User: The target is a transcription regulator from Lactobacillus: MRKLTTYEILRKELTRGIITKYSVTQFCKATGMSRGVFYNTYTGLTDLFCKSIQAEIKTHFREYGDCQSNKLIFAFLRQIGNDRLFYTNIYRLTRKKHTTHICNQINRTLFTEMQKYLFNSDYSNKHIKSMTNILLAHITNWIDHGCDAHVLDVYTDVAIILPKQKDC

The starting design is a 66-residue minibinder: MSPKVRLEFAIFEAFNLIGEVMTRHGNSNPADIAAARKRFLREVSQTPPDEQPAFVDAAIARLRAA

Computed backbone of the complex, before any changes:
Amino acid sequence: MRKLTTYEILRKELTRGIITKYSVTQFCKATGMSRGVFYNTYTGLTDLFCKSIQAEIKTHFREYGDCQSNKLIFAFLRQIGNDRLFYTNIYRLTRKKHTTHICNQINRTLFTEMQKYLFNSDYSNKHIKSMTNILLAHITNWIDHGCDAHVLDVYTDVAIILPKQKDC
Amino acid sequence: MSPKVRLEFAIFEAFNLIGEVMTRHGNSNPADIAAARKRFLREVSQTPPDEQPAFVDAAIARLRAA
């Protein structure tokens, strides 16, 4: 049996139900990590949440980077929808104080992965950034509504802006 | 890949095929394609879970033959 990673433990903690409070103390207890180790690794809970999502994005593009863009994007949305409690809890825990910071860091990571994915395409960096911004806006709105829309409805809304040259 | 994940990707394939088939047969109207896709998703949801893989596979076969 494989030991759970730090991010697998965080996911397990944040999928137990609707979470309105969460603390560094609770996370350290769940992982067995000391508070000293925690603050040596993360600046706080917002940073932990951000790095968890960034790792998910990087893993996703590593796994689906050779797929057509429609499959890569559908699989990304499917993963979010299947983990809706995790994402909606993070959104709930951060929305009043840190939403702009998390959104900016996630945007930067997603943009970097999209650049790599579209390497040698005819898309400019400005166009890739625009696609990334629109994609993230749709995902954020979906999470804000508790991921209540069907994943294929969200995909349909996003598919209009997807890179088409990679698919042909 | 788990049976649940396989089903989700099969539904995605059928979803895309609906648009391709309608366009190939002269109807590229976004509203008509959206309505056909919505009807398909509703039919899947109304199908018992243990029968959904066969339902979706049959839909894919019909769409590929169209």

Where do they meet?

Advisor: The binder's first helix lies against a mostly helical patch that includes target N70, K71, F74, A75, R78, L152 and Y155, and its second helix reaches target H150 and L152. Every structure and binding outcome here is a prediction, with no experimental measurement behind it.

User: Binder F12, in the first helix, rests against target N70, K71, F74 and Y155. Does F12Y bind more tightly or more loosely than the start?

Advisor: Far more loosely, by prediction. The candidate has no reliable pose, so its contacts are unknown. The added hydroxyl may be hard to bury there. The start remains the reference, the best design so far.

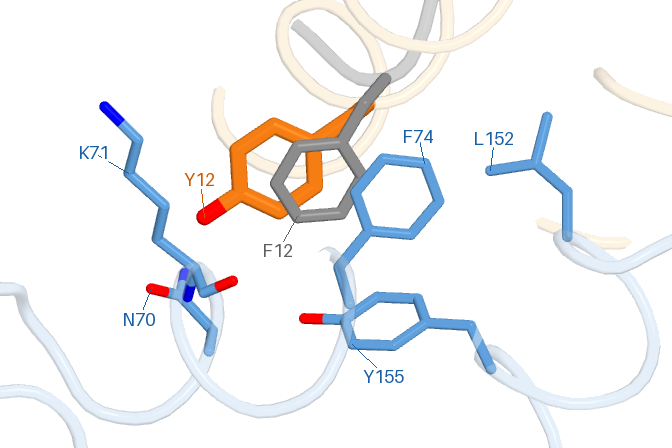
F12Y near target N70, K71, F74 and Y155, with the old side chain gray, the new one orange and target residues blue. Throughout, dashed lines are the polar contacts of just the one model drawn; the description keeps to bonds found in a majority of the models.

User: Binder K4 grazes target N82, and L41, in the second helix, leans on target H150 and L152. True or false: K4R+L41P boosts affinity.

Advisor: False; predicted affinity stays about level, and the reference stands. R4 has no lasting contact and P41 only brushes H150 and L152. Binder F15 gains packing against target Y155, which may offset the loss.

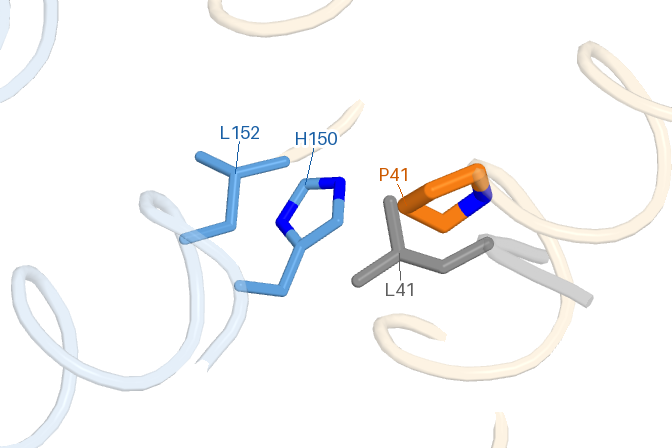
L41P beside target H150 and L152.

User: In the first helix, F9 sits against target K71, F74 and A75, while N16 skims target N70 and Y155. How does F9I+N16Y change affinity?

Advisor: It is predicted to lower it sharply. No dependable pose emerges. Losing the ring at 9 or adding bulk at 16 could each be responsible.

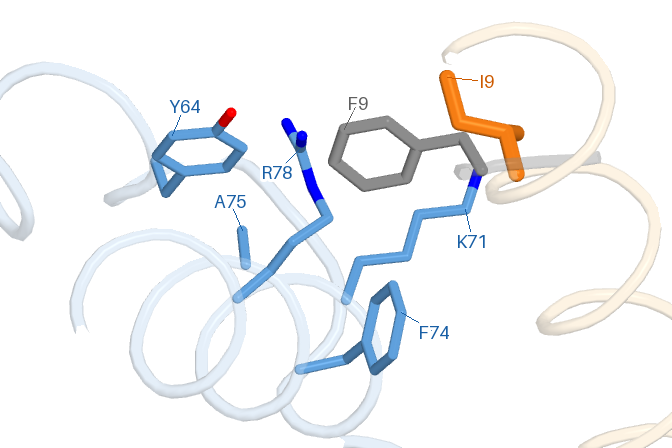
F9I among target K71, F74, A75 and R78.

User: F12V+F15K replaces the ring beside target F74 and Y155, plus a first-helix ring touching target L152. Is binding tighter or looser?

Advisor: Much looser than the reference, as modelled, and without a trustworthy pose. A charged lysine may suit the greasy L152 poorly, but this candidate cannot separate the two changes.

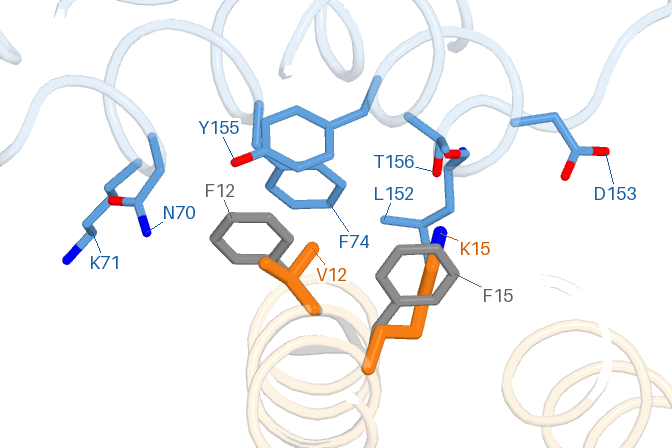
F12V+F15K laid onto the earlier design's pose, near target F74, L152 and Y155.

User: Binder E8, in the first helix, forms a salt bridge with target R78. True or false: E8K boosts affinity.

Advisor: False; computed affinity falls steeply, and the binder cannot be placed with confidence. Reversing the charge probably turns attraction to R78 into repulsion.

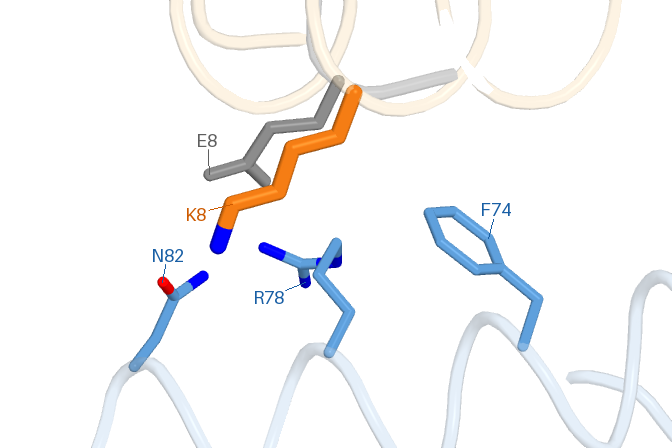
E8K laid onto the earlier design's pose, near target F74, R78 and N82.

User: Binder F15 touches target L152, and N16 just reaches target N70 and Y155. What does F15L+N16T do to affinity?

Advisor: It is predicted to raise it, and this candidate becomes the reference. T16 hydrogen-bonds to N70, while L15 lightly touches target L152, Y155 and T156. Binder V5 and E8 stop packing against target R78, and E8 picks up target H150. The hydrogen bond or the smaller side chain at 15 may help, though neither is tested alone.

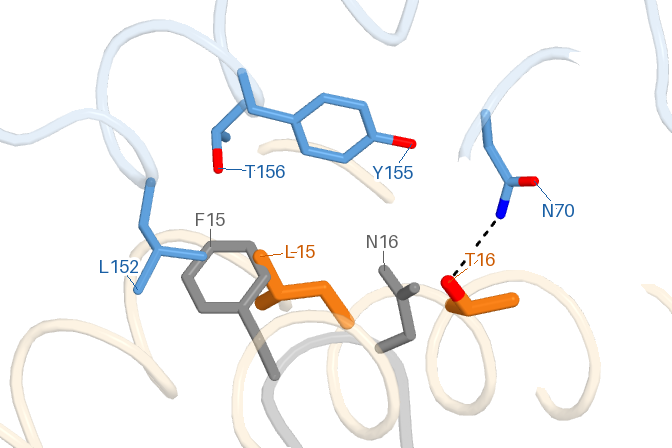
F15L+N16T with target N70, L152, Y155 and T156.

User: Binder F12 still contacts target N70, K71, F74 and Y155. Does F12V alone bind more tightly or more loosely than this reference?

Advisor: Far more tightly, by prediction, so it is carried forward. V12 keeps N70, F74 and Y155. Binder V5 regains target R78 and F9 shifts from R78 onto target K71 and A75, while E8 and K38 lose packing against target H150 and T156, respectively. A compact nonpolar side chain probably lets the helix seat better. The earlier loss with F12V+F15K may therefore reflect the lysine or the different neighbours.

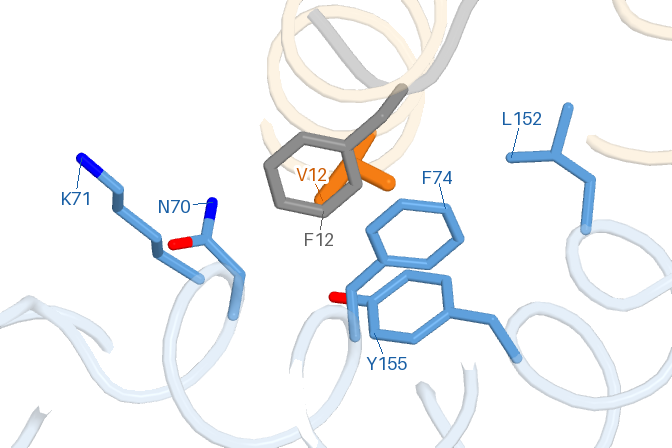
F12V among target N70, K71, F74 and Y155.

User: Binder V5 now lies against target R78, and L41 against target L152 and T156. True or false: V5A+L41H boosts affinity.

Advisor: False; expected affinity drops a long way. A5 hardly reaches R78. H41 keeps L152 and hydrogen-bonds to target D153, but no longer packs against T156. Lost nonpolar contact at either position may outweigh the new bond.

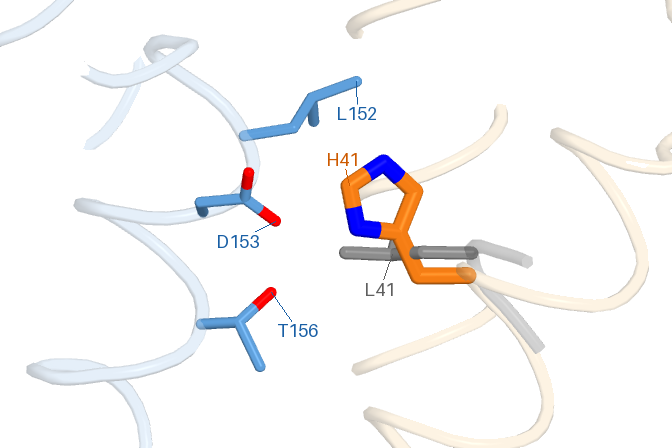
L41H beside target L152, D153 and T156.

User: Binder V12 nestles against target N70, F74 and Y155, and T16 bonds to N70 and touches target Q165. How does V12N+T16L change affinity?

Advisor: It is predicted to lower it greatly, leaving no credible pose. The pair puts a polar amide against aromatic rings and removes the hydroxyl available to N70. Either could be costly.

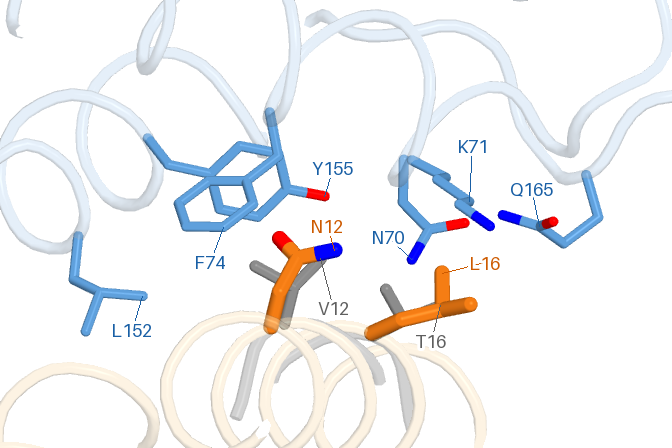
V12N+T16L with target N70, F74, Y155 and Q165.

User: First-helix E20 grazes target Q165, and L41 meets target L152 and T156. Does E20T+L41V bind more tightly or more loosely?

Advisor: Much more loosely, as computed. T20 has no stable contact, and V41 only skims target D153 and T156. Valine may be too short to reach L152, although the change at 20 could contribute.

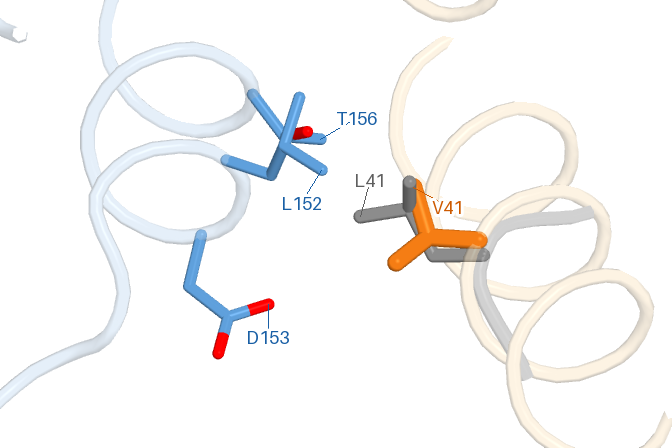
L41V near target L152, D153 and T156.

User: In the second helix, R37 brushes target T156, A159 and I160, and K38 brushes target T156 and D157. True or false: R37M+K38Q boosts affinity.

Advisor: False; modelled affinity is about the same, and neither change is kept. M37 packs against T156 and A159, and Q38 hydrogen-bonds to target D153 and T156. The contacts do not explain why nothing is gained.

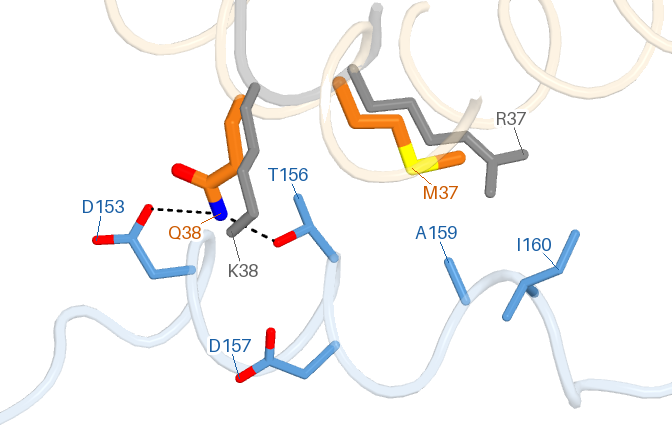
R37M+K38Q with target D153, T156, D157, A159 and I160.

User: First-helix E13 just reaches target N70, while L41 rests on target L152 and T156. What does E13N+L41I do to affinity?

Advisor: It is expected to lower it. N13 hydrogen-bonds to N70, but I41 packs only against L152. Isoleucine's branching may fit less well beside T156, though the two effects are not separated.

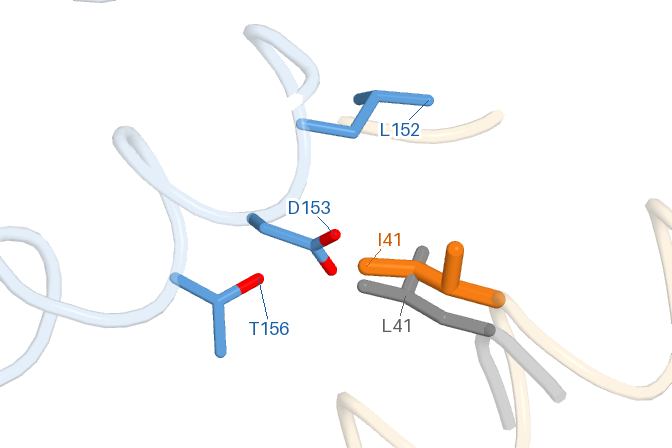
L41I beside target L152, D153 and T156.

User: Binder E8 lies against target F74 and pairs with R78, while R37 skims target T156, A159 and I160. Is E8Y+R37M tighter or looser?

Advisor: Far looser, by prediction. Y8 contacts target F74, R78, H150 and L152, and M37 contacts T156 and A159, but the salt bridge and binder V5's packing against R78 are gone. Since R37M also appears in a neutral candidate, losing the glutamate is the likelier cause.

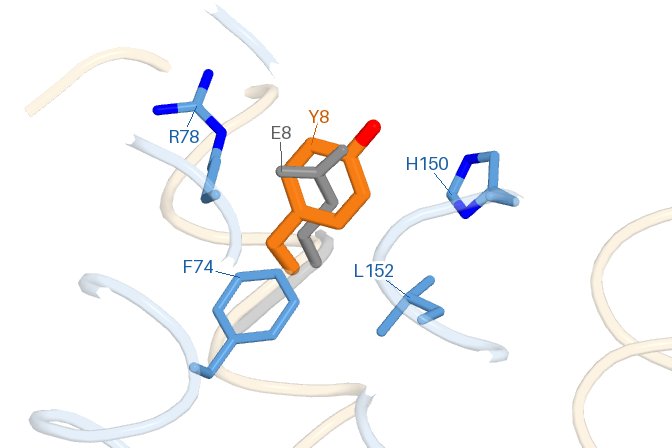
E8Y among target F74, R78, H150 and L152.

User: In the second helix, A34 has no consistent target contact, and K38 grazes target T156 and D157. True or false: A34H+K38R boosts affinity.

Advisor: True, predicted affinity goes up, and both changes enter the reference. H34 packs against T156 and D157, and R38 forms a salt bridge with target D153. Greater reach and charge pairing plausibly suit this acidic stretch, though neither change can take the credit alone.

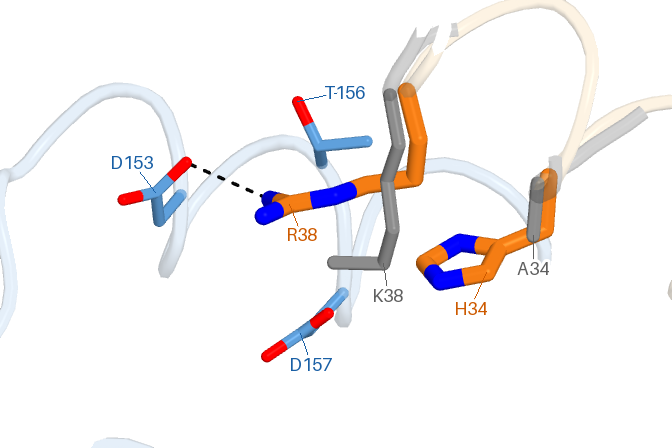
A34H+K38R with target D153, T156 and D157.

User: Binder E8 holds target F74 and R78, and L15 now rests on target Y155. How does E8Q+L15Y change affinity?

Advisor: It is computed to lower it sharply. The binder adopts a different pose, with Q8 hydrogen-bonding to target Y123 and the backbone of I160 and L162, and Y15 touching target I134 and bonding to H138. Losing the charge at 8 or crowding position 15 may disfavor the original placement.

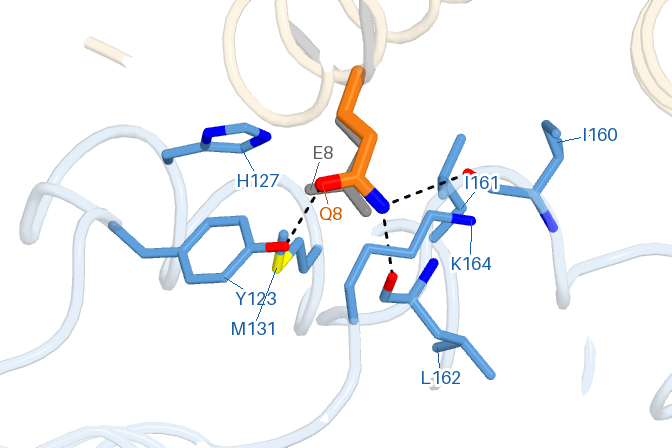
E8Q with the old binder laid onto the new pose, near target Y123, I160 and L162.

User: E8S+R37H replaces the glutamate paired with target R78 and the arginine skimming target T156, A159 and I160. Is binding tighter or looser?

Advisor: Much looser than the reference, as modelled. The pose again differs: S8 hydrogen-bonds to target H127 and the backbone of I161, while H37 has no settled contact. The missing salt bridge is a likely cause, in line with the other changes at 8.

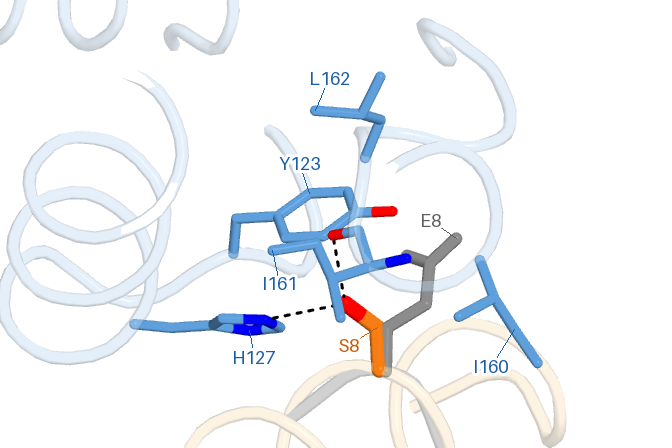
E8S with the old binder laid onto the new pose, near target H127 and I161.

User: Which design is best overall?

Advisor: The one carrying F12V+F15L+N16T+A34H+K38R. Its interface is confidently modelled, and it is predicted to bind far more tightly than the start: MSPKVRLEFAIVEALTLIGEVMTRHGNSNPADIHAARRRFLREVSQTPPDEQPAFVDAAIARLRAA

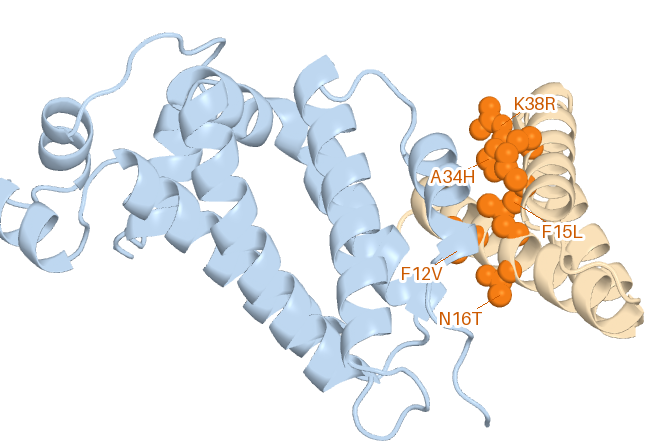
The whole final complex, with the target pale blue, the binder pale orange and side chains that differ from the start as orange spheres.

User: What does this target want from a binder?

Advisor: On the first helix, the predictions favor glutamate at 8 to pair with target R78, surrounded by nonpolar packing: V5 on target R78, F9 on target K71, F74 and A75, I11 on target L152, and L15 on target Y155. They favor a small hydrophobic residue at 12, at least alongside L15 and a T16 that hydrogen-bonds to target N70.

On the second helix, they favor H34 with R38 facing target D153, T156 and D157, while P30 and I33 cover target I160. Leucine is the safest choice at 41, although its replacements all come paired with other changes and proline is tolerated in the starting background.

The predictions argue against replacing E8, putting polar groups at 12, or trading established packing for an extra hydrogen bond.